The target is a 2-polyprenylphenol hydroxylase-related flavodoxin oxidoreductase, or possibly one domain of it. Its binding site is a hydrophobic patch built from helices and loops, with charged side chains around the rim.

Target sequence: MSTEIYNSENPYLPFKATIIDIKDEVKGPRPIKTFRLKVEPRFNYQPGQGCLVSVFGRGESWFTIANSPTRPDIEFSVLKTGKVTTKLHEMDVGDVVGLRGPHGRPFPVEEWKGMNILTVGGGIGQTPLRSVYQYVMDNEKDYGDLTIVYGARTSKDLVYKDELMKMIENGYNVELSIDMPEEGWKYFVGFVPDNLKRLKPNPENTIAVICGPPIMIKISLNVLKELGFKEEQVYTTLERRMKCGIGKCGRCRIEGKYVCKDGPVFRYDELSSLLEKA

Starting minibinder, 64 residues: MNEQIQATIIEAQKMNRDEQKAFFAQKKADTREAIRQADGAERKELEGFLDRLIQAEQVVLRLD

Here is the predicted structure of the unmutated complex.
Amino acid sequence: MSTEIYNSENPYLPFKATIIDIKDEVKGPRPIKTFRLKVEPRFNYQPGQGCLVSVFGRGESWFTIANSPTRPDIEFSVLKTGKVTTKLHEMDVGDVVGLRGPHGRPFPVEEWKGMNILTVGGGIGQTPLRSVYQYVMDNEKDYGDLTIVYGARTSKDLVYKDELMKMIENGYNVELSIDMPEEGWKYFVGFVPDNLKRLKPNPENTIAVICGPPIMIKISLNVLKELGFKEEQVYTTLERRMKCGIGKCGRCRIEGKYVCKDGPVFRYDELSSLLEKA
Amino acid sequence: MNEQIQATIIEAQKMNRDEQKAFFAQKKADTREAIRQADGAERKELEGFLDRLIQAEQVVLRLD
């Protein structure tokens, strides 16, 4: 294949990326895998940005970059849902994909220096949050306390479960939950917003980042508001079907904004009316 | 999780998927009607219950 189809400067041509590691995160009927990709040249990005991942002959799909730019390589966590993601799940180490990106407005992590960081995640929504908390962990002197609130339907549905358990062992504040009781589970049982309400995070000097199912986001935002968080302290991500990744085609548009350019990261005060209308 | 929502999940888990869909559709419709009839603090409580019912539905039907 000609190297001319892989790009360093043209936003419509992909970068070449080679799969160098694959981890099964969630097994069963709704499997999730994390792919680690060596990208040459490696490009700069910030937490919250994403890429279109191109599978030759099958198309491309949007994924948030799942690791911090402070870490080697580029990672994506992929739920098997359609044509492109099914093919990705069939690929092996050594296979090549294209990346178009980075796209989107990132989390403004540099503006958060000196502040406490709270991430609130559900299911695969942990993916953009992992990029944030890895960045914070790798720059600990620049941030206050880190609290990671994360839940899934069952313990087997927790994405990044092994590394999150290791982080707990290493003294990080990771507050896990599953929705219904399981034998042997010793962390919170209930919905993520219930755990958040129980924990009563202090709004003073704190940035909250919420990613997950829309209803979880809605309820969690209400919990944070009741605790005294202001809208400018709260960030979230939106995903819409994307095509161009650079704000031209309009497939990712919502209420006068392009998610691929004006988001996917939004501060809550930008979106409060949109979430209420939905 | 309040007892009513947990009981709703447990009851729904005994059903097949088509029955679960109909069950939650009816529960949501009944709650929305009650919201239309309610004012003030009662309305806010019912709106919160509707949100939690939607969460329960996602647990049972795996819509996350």
């Amino acid at each position: 294949m000609s190297t001319e189809i892989y790009n360093s400067e043209n936003p419509y041509l992909p970068f070449k990326a080679t799969i160098i590691d694959i981890k099964d995160e969630v097994k069963g009927p709704r499997p999730i895998k994390t792919f680690r990709l060596k990208v040459e040249p490696r490009f700069n990005y910030q937490p919250g940005q994403g890429c279109l991942v191109s599978v030759f002959g099958r198309g491309e799909s949007w994924f948030t970059i799942a690791n911090s730019p402070t870490r080697p390589d580029i990672e994506f966590s992929v739920l098997k849902t359609g044509k492109v993601t099914t093919k990705l799940h069939e690929m092996d180490v050594g296979d090549v994909v294209g990346l178009r990106g980075p796209h989107g407005r990132p989390f403004p992590v540099e503006e958060w220096k000196g502040m406490n960081i709270l991430t609130v995640g559900g299911g695969i929504g942990q993916t953009p949050l992992r990029s944030v908390y890895q960045y914070v962990m790798d720059n600990e002197k620049d941030y206050g306390d880190l609290t990671i609130v994360y839940g899934a339907r069952t313990s087997k549905d927790l994405v990044y479960k092994d590394e999150l358990m290791k982080m707990i062992e290493n003294g990080y504040n990771v507050e896990l939950s599953i929705d219904m009781p399981e034998e042997g589970w010793k962390y919170f049982v209930g919905f993520v917003p219930d755990n958040l309400k129980r924990l009563k995070p202090n709004p003073e000097n704190t940035i909250a980042v919420i990613c997950g199912p829309p209803i979880m986001i809605k309820i969690s935002l209400n919990v944070l508001k009741e605790l005294g968080f202001k809208e400018e302290q709260v960030y979230t991500t939106l995903e819409r079907r994307m095509k161009c990744g650079i704000g031209k085609c309009g497939r990712c548009r919502i209420e006068g904004k392009y998610v691929c350019k004006d988001g996917p990261v939004f501060r809550y005060d930008e979106l409060s009316s949109l979430l209420e209308k939905a | 999780m309040n007892e009513q929502i947990q009981a709703t999940i447990i009851e729904a888990q005994k059903m097949n998927r088509d029955e679960q869909k109909a069950f939650f559709a009816q529960k949501k419709a009944d709650t929305r009607e009650a919201i239309r009839q309610a004012d003030g603090a009662e309305r806010k409580e019912l709106e919160g219950f509707l949100d939690r019912l939607i969460q329960a539905e996602q647990v049972v039907l795996r819509l996350d």

Nothing here is assayed: every structure and every effect on binding is a model's prediction.

At the start, the binder's first helix rests Ile5 on target Phe191 and Ile9 on target Met180. Its third helix lays Ile54, Gln55 and Val59 across the site, while its Asp51 and Arg52 form salt bridges with target Lys218 and Asp194, respectively. Its tail runs past target Arg30 and Arg153. Each step alters the parent sequence, meaning the best design so far, and is judged against it.

## Step 1: positions 10 and 62

We look at p.Ile10Gln + p.Arg62Asp. Predicted call: binding is about the same. In the first helix, Gln10 settles against target Met180, which isoleucine only grazes. In the tail, Asp62 replaces a like-charge encounter with salt bridges to target Arg30 and Arg153. The charges look better matched, yet the pair brings no net gain, and the parent sequence stays.

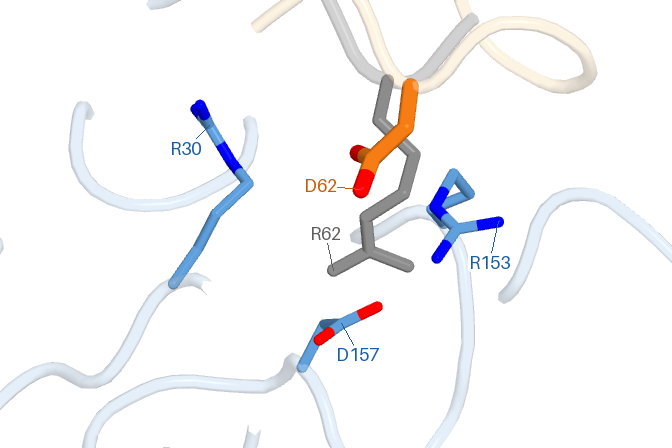
The p.Arg62Asp change beside target Arg30, Arg153 and Asp157, with the old side chain gray, the new one orange and target residues blue. Each close-up shows one of several predicted models, with close polar atoms joined by dashes; only those that persist from model to model count as bonds in the text.

## Step 2: positions 5 and 6

Following p.Ile5Val + p.Gln6Val, the binder is predicted to bind more weakly. In the parent sequence, Ile5 leans on target Phe191 and Gln6 brushes target Met180. The variant cannot be placed reliably, so its contacts are unknown. Shorter reach at position 5, or valine's modest helix propensity, may be responsible. Neither change is kept.

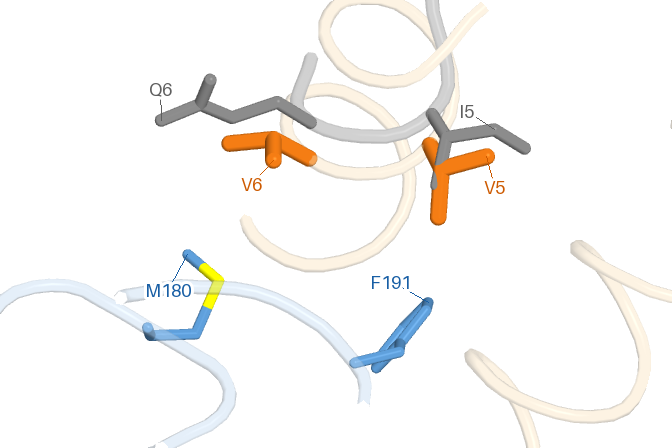
The p.Ile5Val + p.Gln6Val changes with target Met180 and Phe191.

## Step 3: position 59

For this binder, p.Val59Ile is predicted to hinder binding severely. Val59, late in the third helix, fits against target Arg153, Asp179 and Phe191. Isoleucine adds just a methylene group, yet no dependable bound arrangement emerges. There may be too little room for a longer branched side chain. Val59 stays.

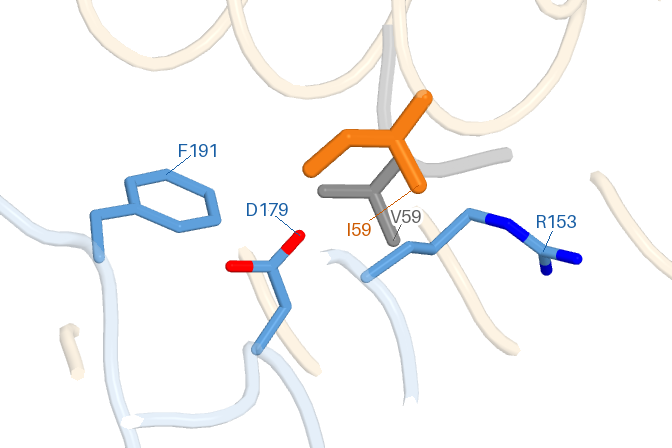
The p.Val59Ile change with target Arg153, Asp179 and Phe191.

## Step 4: positions 52 and 64

The pair p.Arg52Asp + p.Asp64His seems to diminish predicted affinity sharply. Beforehand, Arg52 pairs with target Asp194, and Asp64 has a backbone hydrogen bond to target Arg30. The variant's placement is uncertain. Aspartate at 52 would plausibly turn attraction into repulsion, although the tail change may also contribute. Both are discarded.

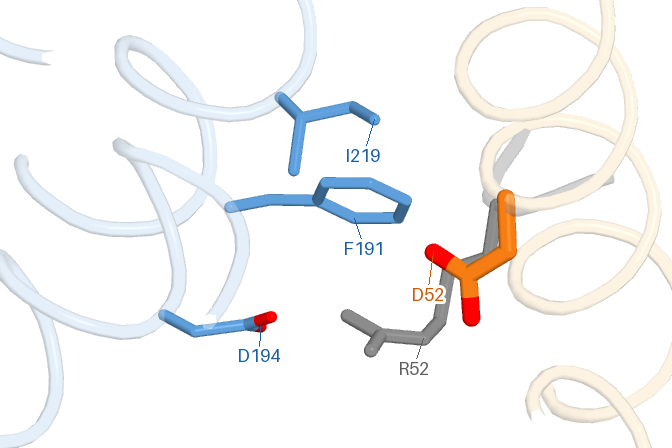
The p.Arg52Asp change, laid onto the parent sequence's pose, with target Phe191, Asp194 and Ile219.

## Step 5: position 55

We look at p.Gln55Tyr. Predicted call: binding is greatly enhanced. Gln55, in the third helix, lies against target Phe191, Ile215 and Ile219. Tyrosine keeps Phe191 and Ile215, gives up Ile219, reaches target Pro193 and Met216, and hydrogen-bonds to the backbone of target Val192. Elsewhere, binder Gln6 now meets target Met180, and binder Arg52 meets target Phe191.

An aromatic ring probably suits this largely nonpolar pocket better than a flexible amide, while the hydroxyl can find a polar partner in the backbone. This variant becomes the parent sequence.

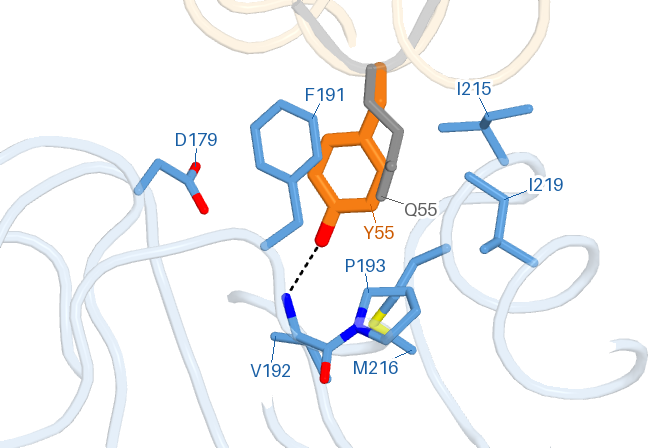
The p.Gln55Tyr change among target Phe191, Val192, Pro193, Ile215, Met216 and Ile219.

## Step 6: positions 6 and 55

Following p.Gln6Trp + p.Tyr55Ile, the binder is expected to bind far more weakly. No trustworthy complex is available to inspect. Isoleucine is hydrophobic, but lacks both the ring that reaches target Pro193 and Met216 and the hydroxyl. That loss is a likely cause, though bulky Trp6 near target Met180 could share the blame. The parent sequence retains Gln6 and Tyr55.

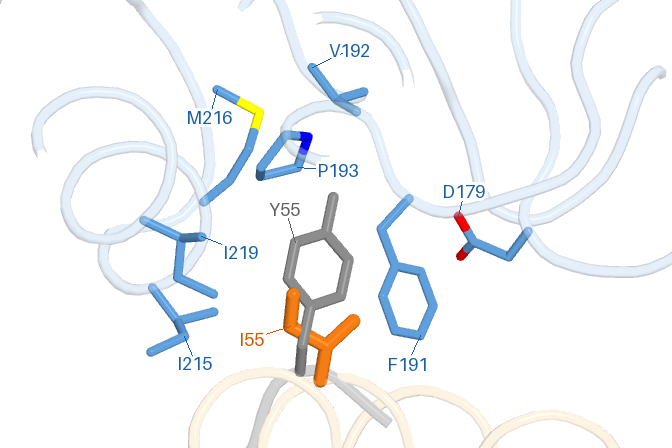
The p.Tyr55Ile change among target Phe191, Val192, Pro193, Ile215 and Met216.

## Step 7: positions 6 and 59

For this binder, p.Gln6Pro + p.Val59Asp is modelled as roughly binding-neutral. Pro6 preserves the contact with target Met180. Asp59 still lies against target Arg153, but loses the backbone hydrogen bond to it, leaves target Phe191 and sits near the like charge of target Asp179. Proline in a helix and neighboring acids would usually be costly, so the contacts do not readily explain this tolerance. Neither change is adopted.

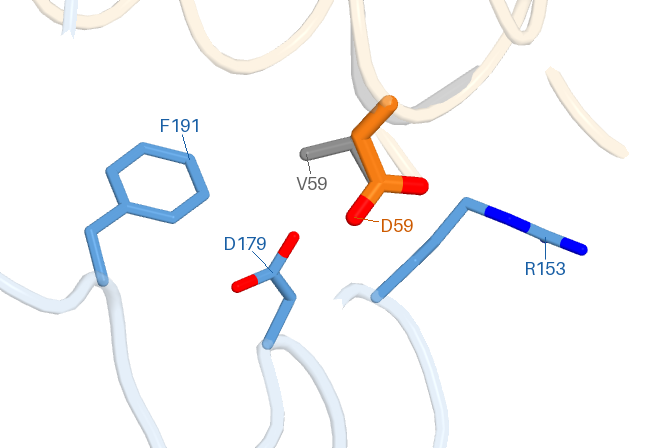
The p.Val59Asp change with target Arg153, Asp179 and Phe191.

## Step 8: position 25

The change p.Ala25Lys seems to leave predicted affinity intact. Position 25 belongs to the binder's second helix, and neither side chain makes lasting contact with the target, which probably explains the indifference. Ala25 stays.

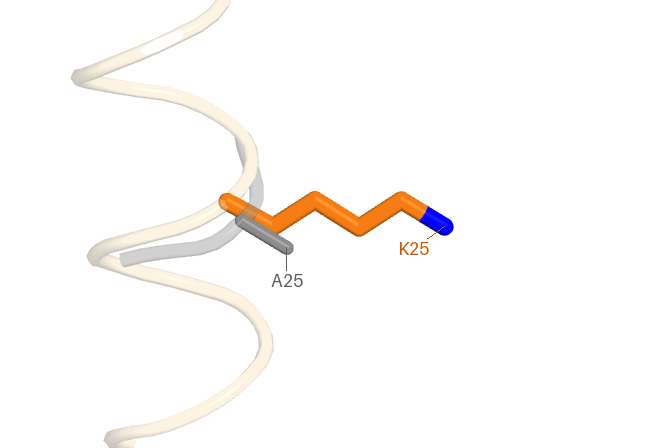
The p.Ala25Lys change, with no target residue near enough to draw.

## Step 9: position 62

We look at p.Arg62His. Predicted call: essentially no effect on binding. Histidine remains against target Arg30 and Arg153, and replaces the like-charge approach to Arg153 with a hydrogen bond. Polar contacts at a rim compete with water, which may limit their value. The parent sequence is unchanged.

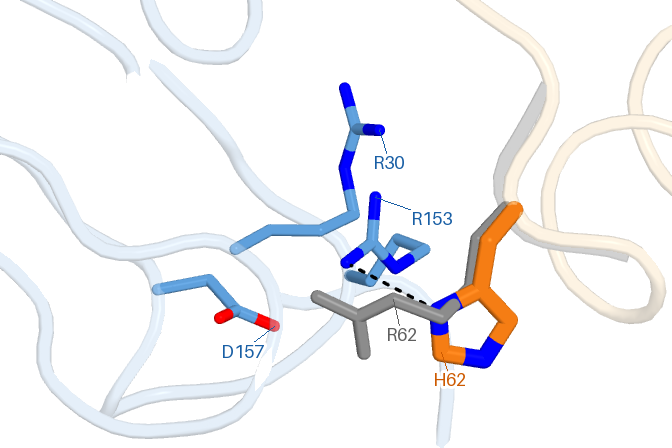
The p.Arg62His change with target Arg30, Arg153 and Asp157.

## Step 10: positions 6 and 62

Following p.Gln6Met + p.Arg62Asp, the binder is predicted to bind about as strongly as before. Met6 keeps target Met180 and extends to target Pro181. Asp62 again forms salt bridges with target Arg30 and Arg153, now with a backbone hydrogen bond to Arg30. As in step 1, a richer set of contacts need not make a better design, and the pair is set aside.

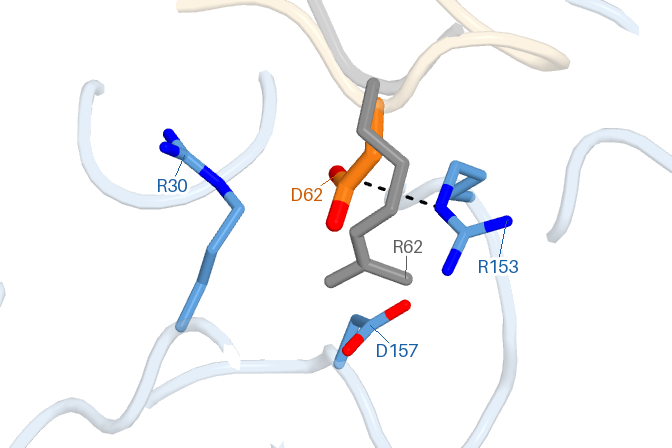
The p.Arg62Asp change with target Arg30, Arg153 and Asp157.

## Step 11: positions 2 and 62

For this binder, p.Asn2Val + p.Arg62Asn is predicted to help binding. Asn2, at the start of the first helix, has no steady partner, whereas Val2 rests against target Asp194. Neutral Asn62 leaves target Arg30 and hydrogen-bonds to target Arg153 without repelling it.

The interface also shifts. Binder Val59 gains contact with target Met180 as binder Gln6 and Ile10 lose it, and binder Tyr55 loses its hydrogen bond to target Val192. The benefit could come from either change or from both. They enter the parent sequence together.

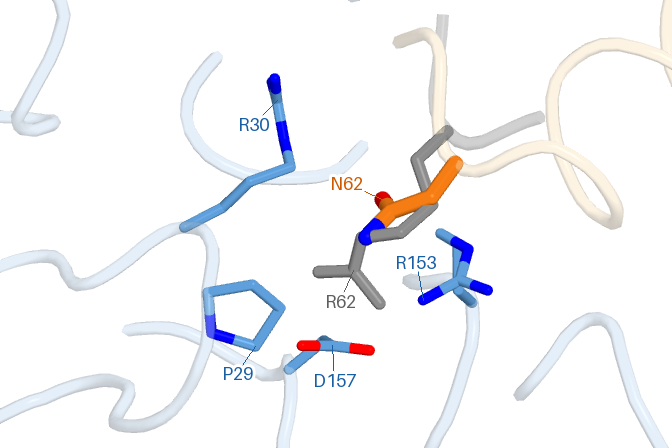
The p.Arg62Asn change with target Pro29, Arg30, Arg153 and Asp157.

## Step 12: position 55

The change p.Tyr55Trp seems to diminish computed affinity. Tryptophan keeps tyrosine's packing partners and adds target Ile219, while binder Val59 gains target Phe191. However, binder Ile9 loses Phe191, and binder Asp51 and Ile54 lose target Ile215. The larger ring may make room for itself at its neighbors' expense. Tyr55 stays.

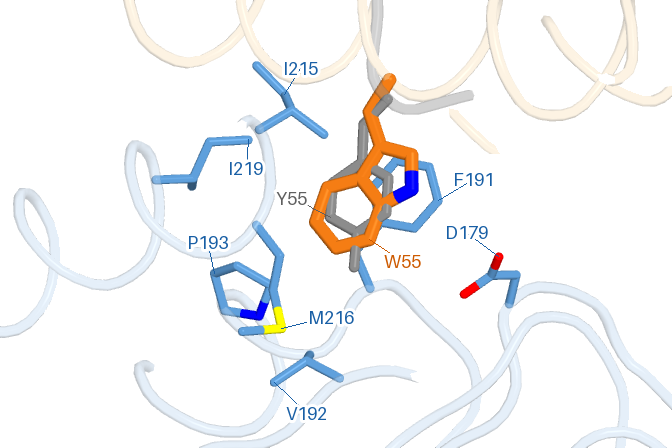
The p.Tyr55Trp change among target Phe191, Pro193, Ile215, Met216 and Ile219.

## Step 13: positions 24 and 59

We look at p.Phe24Tyr + p.Val59Thr. Predicted call: binding is reduced. Thr59 touches target Arg153 but lacks valine's backbone hydrogen bond to it and its contacts with target Asp179 and Met180. Binder Asn62 also lets go of Arg153, although binder Gln6 and Ile10 regain Met180.

Loosening around Arg153 may be the cause. Position 24, in the second helix, has no steady target contact either way, but an effect on the binder's fold cannot be excluded. Both changes are dropped.

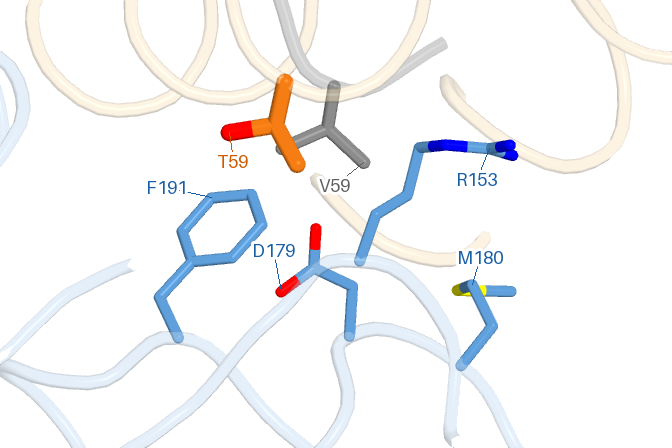
The p.Val59Thr change with target Arg153, Asp179, Met180 and Phe191.

## Step 14: position 52

Following p.Arg52Met, the binder is predicted to bind much more weakly. Methionine lies against target Phe191 and Ile219 as arginine does, but cannot form the salt bridge with target Asp194. Nearby, binder Gln6 and Ile10 regain target Met180, and binder Val59 trades Met180 for Phe191.

Since the packing at 52 survives, the missing charge is the likeliest explanation, which also fits step 4. Arg52 stays.

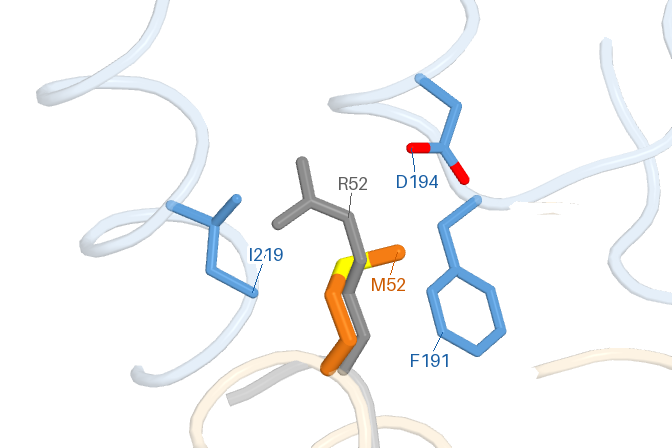
The p.Arg52Met change with target Phe191, Asp194 and Ile219.

## Step 15: positions 2 and 16

For this binder, p.Val2Gln + p.Asn16Thr is computed to be about binding-neutral. Gln2 exchanges valine's contact with target Asp194 for a hydrogen bond to the backbone of target Val189, perhaps an even trade. Loop position 16 has no steady target partner before or after. The parent sequence stands.

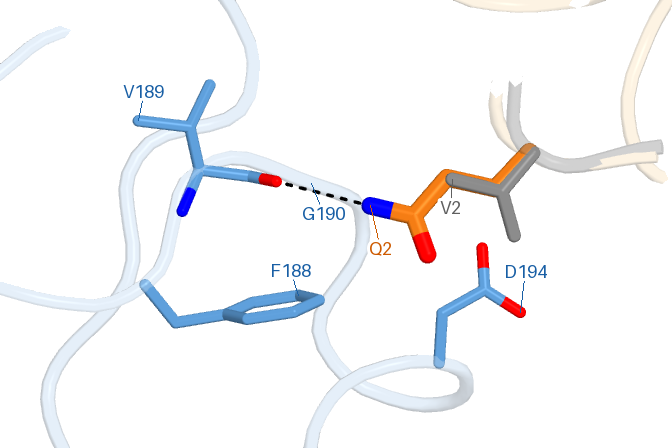
The p.Val2Gln change with target Phe188, Val189, Gly190 and Asp194.

## Step 16: position 59

The change p.Val59Ser seems to leave predicted affinity about where it is. Serine keeps the backbone hydrogen bond to target Arg153 and swaps packing against target Asp179 and Met180 for a hydrogen bond to Asp179. Binder Gln6 and Ile10 return to Met180, and binder Tyr55 recovers its bond to target Val192. These gains may offset the lost packing. The change is not carried forward.

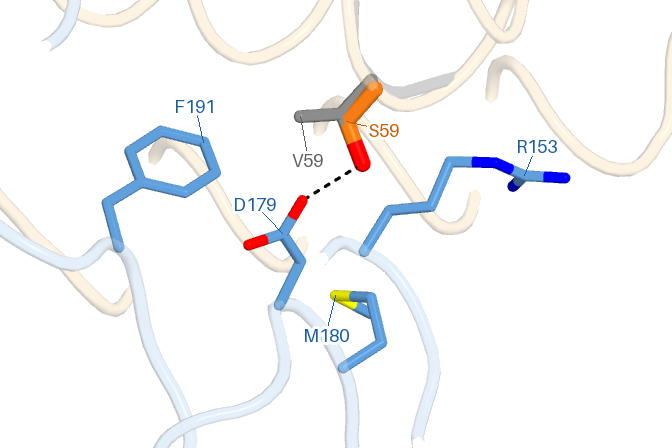
The p.Val59Ser change with target Arg153, Asp179, Met180 and Phe191.

## What the target wants

The best design overall comes from step 11. It carries p.Asn2Val + p.Gln55Tyr + p.Arg62Asn, has a confidently modelled interface, and is predicted to bind far better than the start.

Final sequence: MVEQIQATIIEAQKMNRDEQKAFFAQKKADTREAIRQADGAERKELEGFLDRLIYAEQVVLNLD

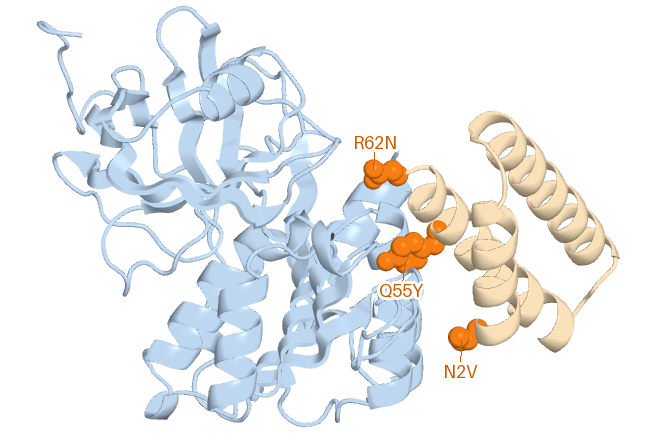
The whole final complex, with the target pale blue, the binder pale orange and side chains that differ from the start as orange spheres.

The predictions favor an interface centered on the binder's third helix. Position 55 does best with tyrosine, against target Phe191, Pro193, Ile215 and Met216. Ring fit probably matters more than its hydrogen bond, which the best design lacks. Position 52 favors arginine, which combines packing with a salt bridge to target Asp194. In support, binder Ile5 and Ile9 cover target Phe191, Ile54 meets target Ile215, and Asp51 pairs with target Lys218, though none is varied alone.

At binder position 59, the predictions favor valine or serine, both holding a backbone hydrogen bond to target Arg153, although aspartate is tolerated without it in a paired change. Binder Val2 and Asn62 are favored as a pair, with neither shown to be essential.

The predictions argue against glutamine or tryptophan at 55, loss of the positive charge at 52, and isoleucine at 59. Binder Ile55, Thr59 and valines at 5 and 6 are also suspect, on the evidence of paired changes only. Designs that add salt bridges from the tail to target Arg30 and Arg153 show no predicted gain, so the aromatic fit at 55 and the charge at 52 come first.